The binder covers a mostly helical patch of an HPt domain-containing protein from Alphaproteobacteria, where hydrophobic side chains lie among serines, threonines and glutamines. The target sequence shown may be just one domain of that protein.

Target: MAPSSMARVSGRASPEAPIDLVQLATNTLGNRDLEVQVLHLFKSQSRMTLERLENETDPSVRADLVHTLKGSARAIGAARVATACECLEGDLKAAHNAPTTGLVAAVTEANGYICDLLEG

Starting minibinder, 71 residues: SLTRDEQIEIRIKELEIILKGIQEEIAYLEKRNREGPDSHPAAIDILSSQFHLALAATATKYEIEVLEDML

Here is the predicted structure of the unmutated complex.
Amino acid sequence: MAPSSMARVSGRASPEAPIDLVQLATNTLGNRDLEVQVLHLFKSQSRMTLERLENETDPSVRADLVHTLKGSARAIGAARVATACECLEGDLKAAHNAPTTGLVAAVTEANGYICDLLEG
Amino acid sequence: SLTRDEQIEIRIKELEIILKGIQEEIAYLEKRNREGPDSHPAAIDILSSQFHLALAATATKYEIEVLEDML
Repeated sequence: MAPSSMARVSGRASPEAPIDLVQLATNTLGNRDLEVQVLHLFKSQSRMTLERLENETDPSVRADLVHTLKGSARAIGAARVATACECLEGDLKAAHNAPTTGLVAAVTEANGYICDLLEG
Repeated sequence: SLTRDEQIEIRIKELEIILKGIQEEIAYLEKRNREGPDSHPAAIDILSSQFHLALAATATKYEIEVLEDML
């Protein structure tokens, strides 16, 4: 049994989990060091994106920020973050000033789960 | 026409060039991060690039290893 498969089994995947561990393993080819690296990078990127969104008023710039986070979220299997990004991106492209509360909640949930994975 | 092994060797060389480019970009981004805290608008783009380049480098290395094992 491959070492990455053993790690996946001990961290029981579920449909409600903030990170799809099967998707993450697929995209990292089961490389544990890469999984850790991209999860740390995602935490940094998502936190900076939320901070930037608080201070940015131009819907076009905000849409670009959200679009970039959506791509990273999909790559690690953070489906709820990606969905929140897609919804917010749509509103911002229509020049709506839309609240970020759904995205903040999804990112907070995902990063909490990531912290548990990296510490466990 | 090229033999199977010649086709594989050509593909490996193509991937090695691609991998070198990815690794050079990763090194460049790491140098930019070390030169100071980056709180300006480019910081998010740098993190996103580091994220996707790390995935690409690993995938490229894996494909090279698979092809080398076929020789």

The binder lays its second helix across this patch, from target Met48 and Arg52 at one end, past Val38 and Leu41, to Leu29 at the other. Every structure and every verdict on binding here is predicted, and none is measured. Each mutant is built on and compared with the reference, the best design up to that point.

## H52L and L55Q

In the second helix, binder His52 grazes target Gly71, Ser72 and Ala75, while binder Leu55 rests against target Leu34 and Val38. What happens when H52L and L55Q swap their polar and hydrophobic characters?

Computed binding goes down, and the starting design remains the reference. The mutant cannot be placed reliably on the target. Glutamine may suit those hydrophobic neighbors poorly, but either mutation could be responsible.

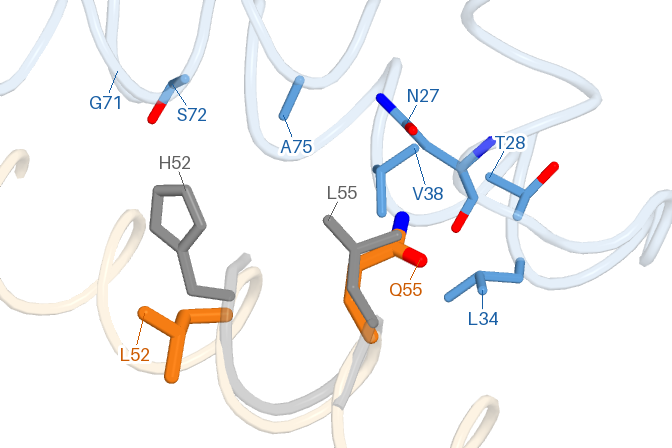
H52L and L55Q laid onto the reference pose, with old side chains gray, new ones orange, and target residues, including Leu34, Val38 and Ser72, blue. The close-ups each come from a single predicted structure, whose polar contacts are dashed; the discussion ignores those that don't recur across predictions.

## F51I

Binder Phe51 sits mid-interface against target Val38, Leu41, Ser72, Ala75 and Ile76. How does the smaller, branched side chain of F51I fare?

It comes out far ahead in the prediction and becomes the reference. Ile51 nestles against target Val38, Leu41 and Phe42, and binder Ser48 gains a hydrogen bond to target Ser72. Removing the ring probably lets the helix settle more comfortably while keeping this spot hydrophobic.

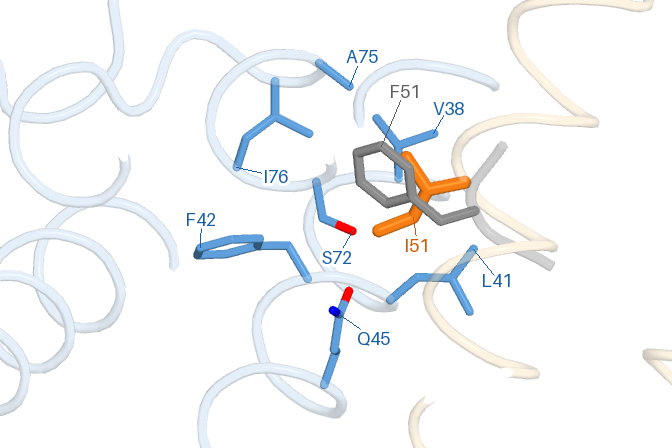
F51I among target Val38, Leu41, Phe42 and Ser72.

## D38S and S48D

Binder Asp38, in a loop, only brushes target Met48, and binder Ser48 has its hydrogen bond to target Ser72. What comes of moving a negative charge from loop to helix with D38S and S48D?

The pair is computed to be unfavorable. Ser38 stays peripheral, while Asp48 keeps the hydrogen bond and adds contact with target Thr68. Partly burying a carboxylate may cost more than that contact returns, though the mutations are not tested separately.

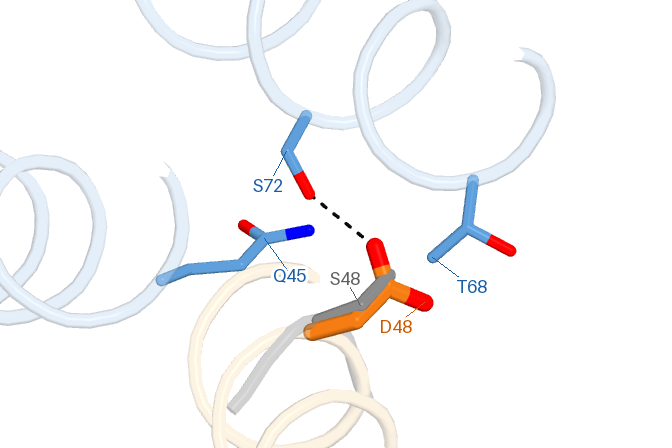
S48D beside target Gln45, Thr68 and Ser72.

## A43M and A54V

Binder Ala43 lightly meets target Met48, and binder Ala54 skims target Leu34 and Gln37. Does enlarging both, with A43M and A54V, make a difference?

Computed binding is about level, so the reference stands. Met43 lies against target Met48, Val54 reaches target Val38, and binder Thr58 picks up target Thr28. However, binder Ile51 loses target Val38, and binder Leu55 loses target Thr28 and Leu34. The gains and losses appear to cancel.

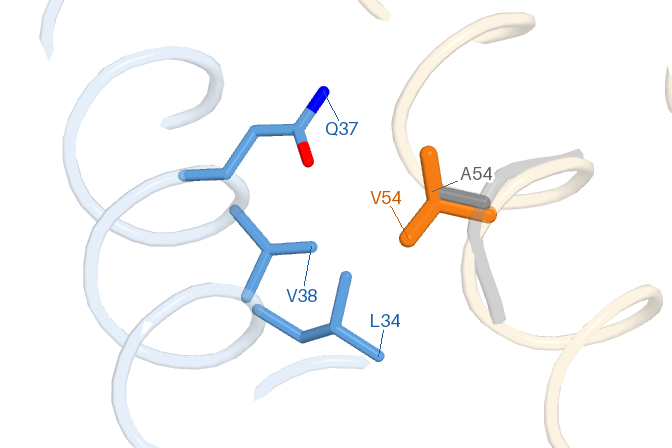
A54V near target Leu34, Gln37 and Val38.

## I44F

Early in the second helix, binder Ile44 leans on target Met48. What does an aromatic ring, I44F, do here?

Computed binding drops steeply. Phe44 touches target Met48, Thr49, Arg52 and Leu65, so lost contact is not the explanation. The rigid ring may fit the space awkwardly, since touching more residues need not mean fitting them better.

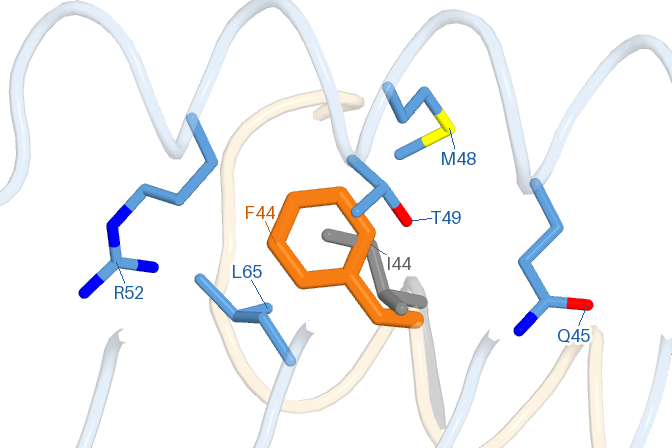
I44F with target Met48, Thr49, Arg52 and Leu65.

## A54K and T58A

Binder Ala54 hardly reaches target Leu34 and Gln37, while binder Thr58, a turn along, sits against target Leu29 and Leu34. What if A54K lengthens one and T58A shortens the other?

Computed binding goes up, and both mutations join the reference. Lys54 lies along target Leu34 and Leu41 and hydrogen bonds to Gln37, while Ala58 keeps only faint contact. Lysine plausibly suits this mixed surface by offering a hydrocarbon stem and a polar tip, although this mutant alone cannot assign the credit.

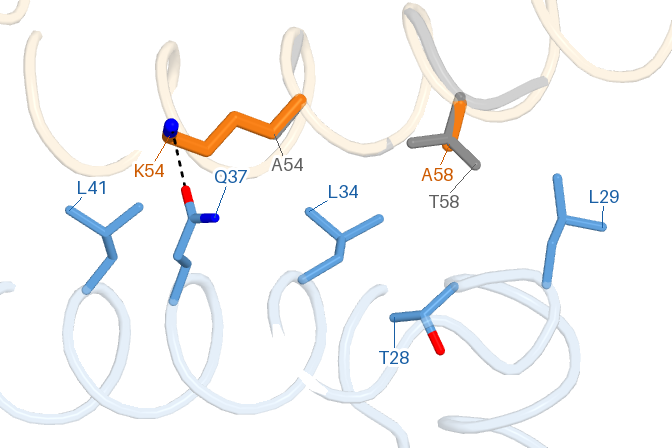
A54K and T58A facing target Leu29, Leu34, Gln37 and Leu41.

## A59K

Binder Ala59 makes glancing contact with Leu29 in a target loop. How does another lysine, A59K, compare?

The prediction is essentially unchanged, and the mutation is not kept. Lys59 engages that leucine no more than alanine does, and binder Leu55 loses contact with target Val38. The position seems too peripheral for the added length to count.

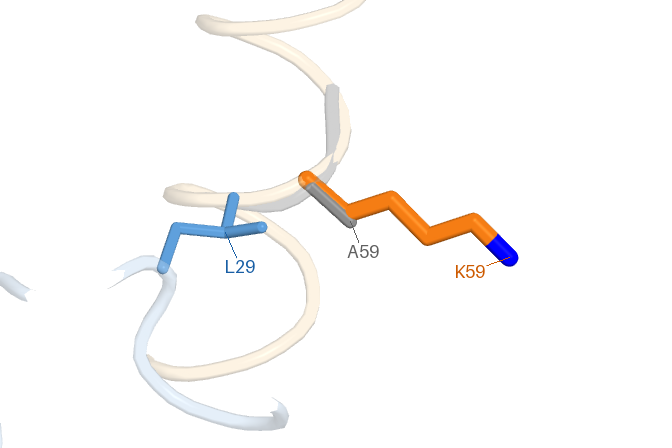
A59K next to target Leu29.

## L47Q and I51M

Binder Leu47 covers target Ser44 and Gln45, and binder Ile51 fits against target Val38, Leu41 and Phe42. Where do L47Q and I51M leave the design?

It comes out behind in the prediction. Gln47 touches target Leu41 and Met48 and hydrogen bonds to target Ser44 and the Gln45 backbone. Met51 adds target Ser72 and Ile76, while binder Leu55 loses target Ala75. Ordering two flexible side chains may outweigh the new contacts, and neither mutation can be singled out.

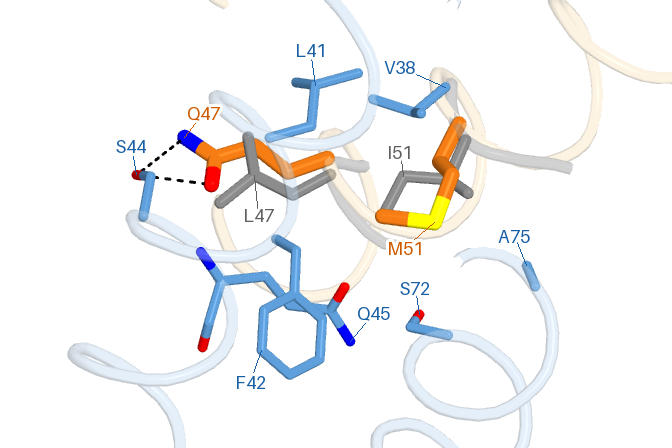
L47Q and I51M against target Val38, Leu41, Phe42, Ser44 and Gln45.

## I44V and H52D

Binder Ile44 contacts target Met48, and binder His52 now rests on target Gly71. What follows from trimming the first with I44V and charging the second with H52D?

The combination is computed to be unfavorable. Val44 still meets target Met48, but Asp52 has no lasting partner. The backbone of binder Pro41 gains a hydrogen bond to target Arg52, and binder Leu47 reaches target Met48. Losing the histidine contact may be the cost, though the smaller valine could contribute.

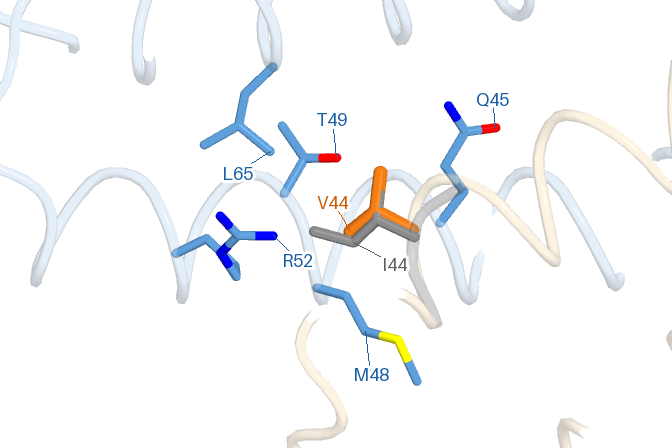
I44V near target Met48, Thr49 and Arg52.

## L47F and L55I

Binder Leu47 lies over target Ser44 and Gln45, and binder Leu55 spans target Thr28, Leu34, Val38 and Ala75. Do the different hydrophobic shapes of L47F and L55I matter?

The mutant roughly ties in the prediction, leaving the reference in place. Phe47 adds target Met48, whereas Ile55 holds only target Asn27 and Ala75. A gain at one position may offset a loss at the other, or both may be nearly neutral.

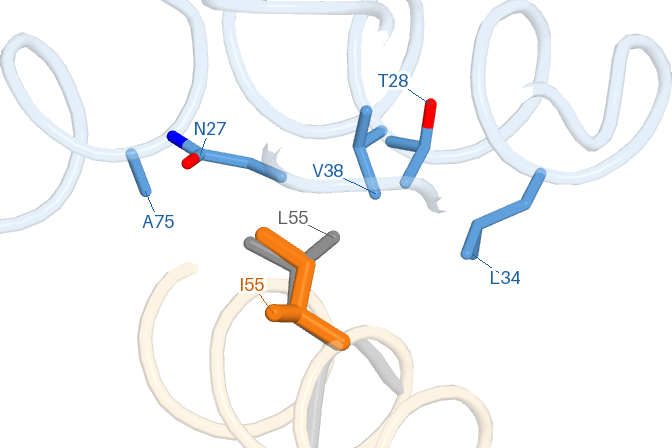
L55I among target Asn27, Thr28, Leu34, Val38 and Ala75.

## I44E and H52P

With binder Ile44 on target Met48 and binder His52 on target Gly71, what is the effect of I44E and H52P?

Computed binding falls sharply, and the binder shifts position. Glu44 just grazes target Gln45, and Pro52 meets target Asn27. Binder Ser48 loses its bond to target Ser72, and binder Leu55 leaves target Ala75. Proline can distort a helix, and glutamate puts charge at a hydrophobic contact, so either could be the cause.

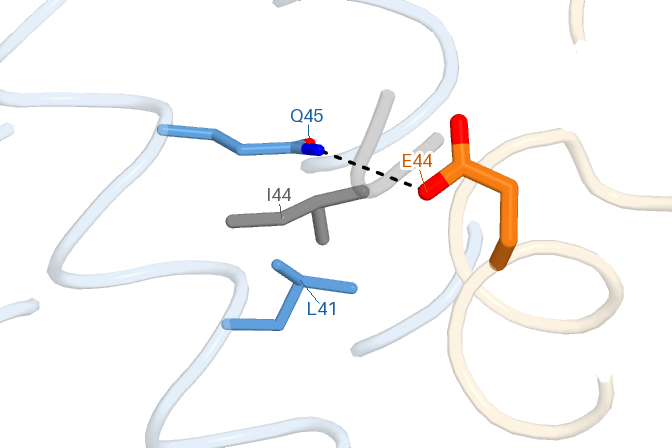
I44E near target Leu41 and Gln45, with the reference binder laid onto the mutant's pose.

## I44R

Binder Ile44 offers target Met48 a compact hydrocarbon surface. What about the long, positively charged side chain of I44R?

This mutant comes out far behind in the prediction. Arg44 reaches target Met48, Thr49, Leu65 and Arg52, bringing two positive charges close together. Binder Lys54 gains packing against target Gln37, but binder His52 and Leu55 lose target Gly71 and Val38, respectively. Repulsion is a likely factor, and the phenylalanine result suggests that bulk is another.

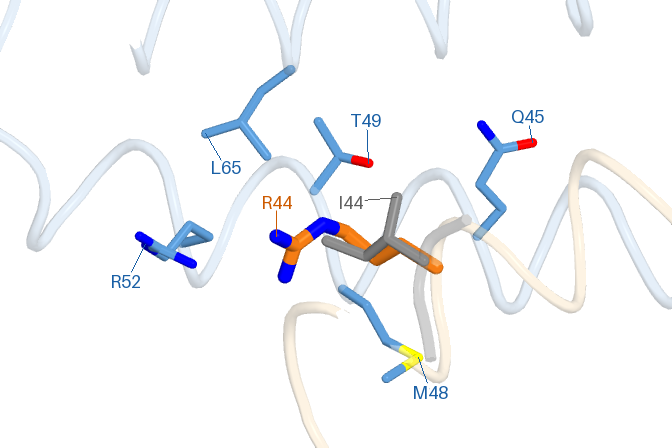
I44R beside target Met48, Thr49, Arg52 and Leu65.

## K54N

Binder Lys54 runs along target Leu34 and Leu41 and hydrogen bonds to Gln37. How does a shorter polar residue, K54N, serve?

Computed binding goes down. Asn54 retains only target Leu34, apparently lacking the reach for the other two. This single mutation supports the idea that lysine contributes to the earlier gain from A54K and T58A.

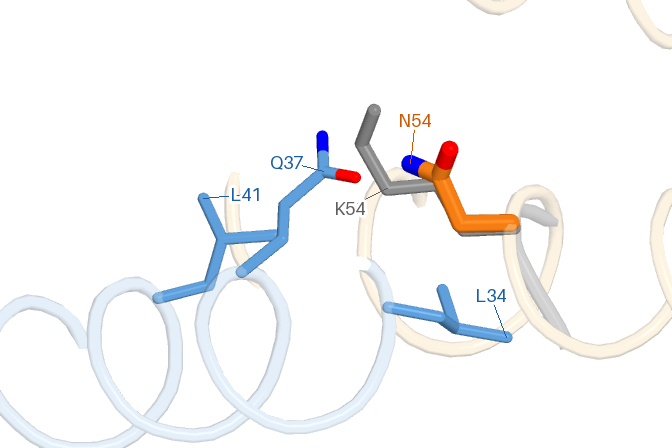
K54N facing target Leu34, Gln37 and Leu41.

## I51W

Binder Ile51 occupies the patch formed by target Val38, Leu41 and Phe42. What happens when I51W puts the largest side chain there?

The mutation is computed to be strongly unfavorable, and no dependable binding arrangement emerges. Tryptophan is probably too bulky, in keeping with the predicted advantage of isoleucine over phenylalanine.

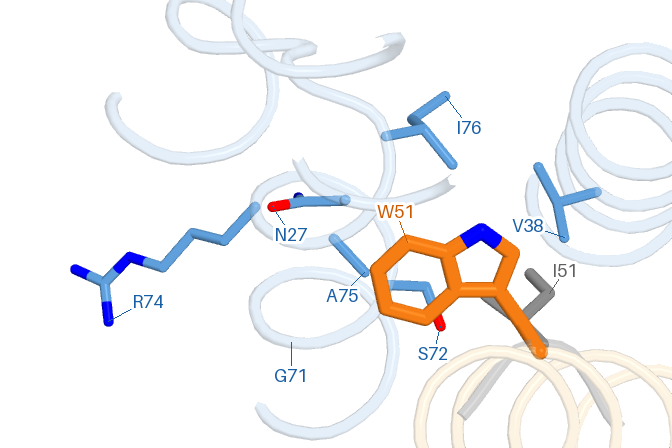
I51W laid onto the reference pose, near target Val38, Ser72, Ala75 and Ile76.

## I51S

And if I51S replaces binder Ile51 with something small and polar, facing the same target Val38, Leu41 and Phe42?

Computed binding goes far down, and the binder's placement is too uncertain to read contacts from. Serine presumably leaves the hydrophobic patch poorly covered. Taken with the aromatic variants, this suggests a site that needs nonpolar bulk within narrow limits.

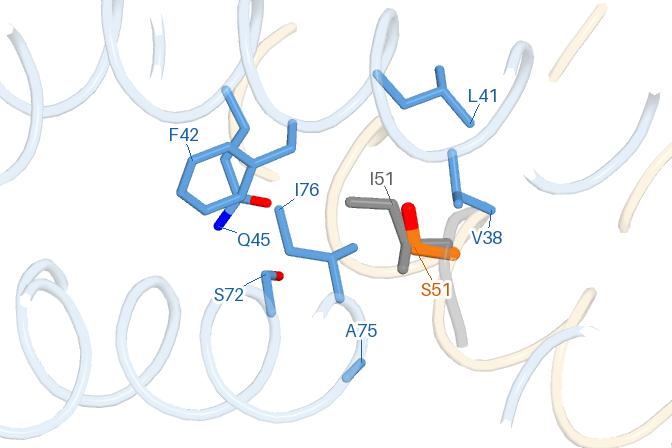
I51S laid onto the reference pose, near target Val38, Leu41 and Phe42.

## S48D and Q50G

Binder Ser48 hydrogen bonds to target Ser72, and binder Gln50 lies against target Leu41. What does S48D do when paired with Q50G?

The pair lands far behind in the prediction. Asp48 again keeps the bond and touches target Thr68, while Gly50 nearly lets go of target Leu41. Binder Leu47 and Lys54 gain some packing, but binder His52 loses target Gly71. Glycine may weaken the helix and compound a cost from aspartate, though their shares are unknown.

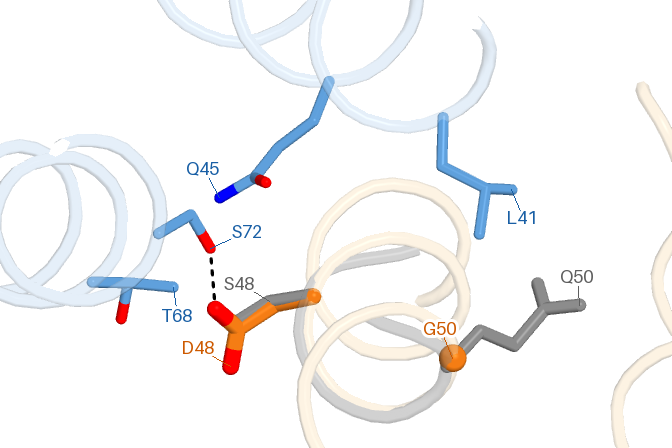
S48D and Q50G with target Leu41, Gln45, Thr68 and Ser72.

## G36I

Binder Gly36 sits in the loop before the second helix and has no stable contact with the target. Does G36I change anything?

It is computed to be favorable and becomes the reference. Ile36 has no stable target contact either, so the effect looks indirect. Binder Asp38 now meets target Met48, the backbone of binder His40 hydrogen bonds to target Arg52, and binder Ile44 gains target Thr49, while binder Ala43 loses target Met48. Replacing a flexible glycine may steer the loop toward a better-fitting shape.

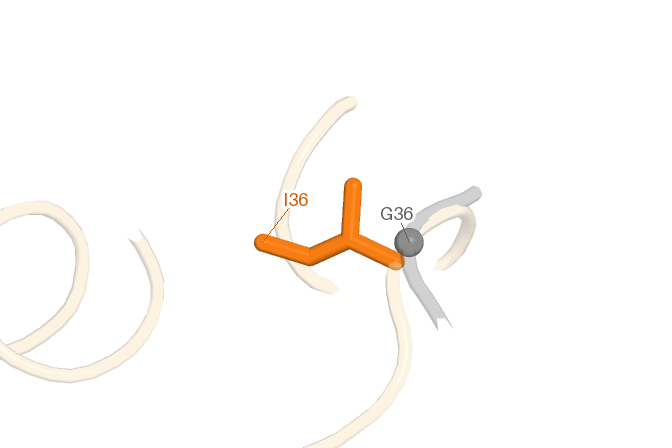
G36I in the binder loop, with no target residue near enough to draw.

## What the target wants

The best design overall carries G36I, F51I, A54K and T58A. It comes out far ahead of the start in the prediction, with a confidently modelled interface.

Final sequence: SLTRDEQIEIRIKELEIILKGIQEEIAYLEKRNREIPDSHPAAIDILSSQIHLKLAAAATKYEIEVLEDML

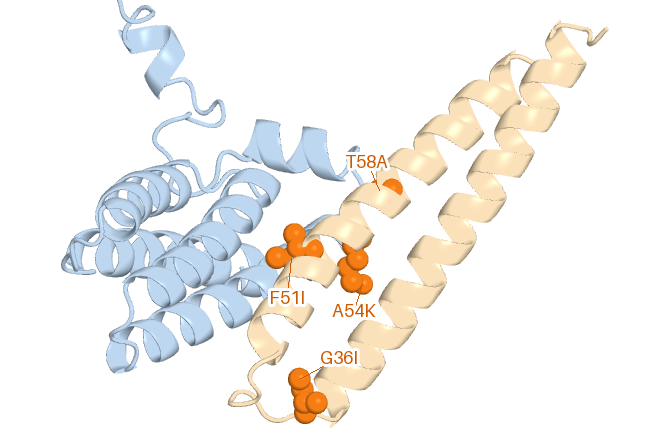
The final complex, with the target pale blue, the binder pale orange, and side chains that differ from the start as orange spheres.

The predictions favor a helix with a stripe of medium-sized hydrophobic side chains. At its center, binder Ile51 fits target Val38, Leu41 and Phe42. Toward one end, binder Ile44 and Leu47 cover the area around target Met48, and toward the other, binder Leu55 spans target Thr28, Leu34, Val38 and Ala75.

Beside that stripe, they favor a small, neutral hydrogen-bonding residue at binder position 48 for target Ser72, and a long lysine at 54 to reach target Gln37. Binder Gln50 and His52 appear worth keeping, although they, like Ser48, are changed only in paired mutants. In the binder loop, isoleucine is preferred to glycine at 36.

The predictions argue most clearly against aromatic rings or serine at binder position 51, and against phenylalanine or arginine at 44. More tentatively, they disfavor acidic residues at 44, 48 and 52, glutamine at 55, and glycine or proline within the binding helix.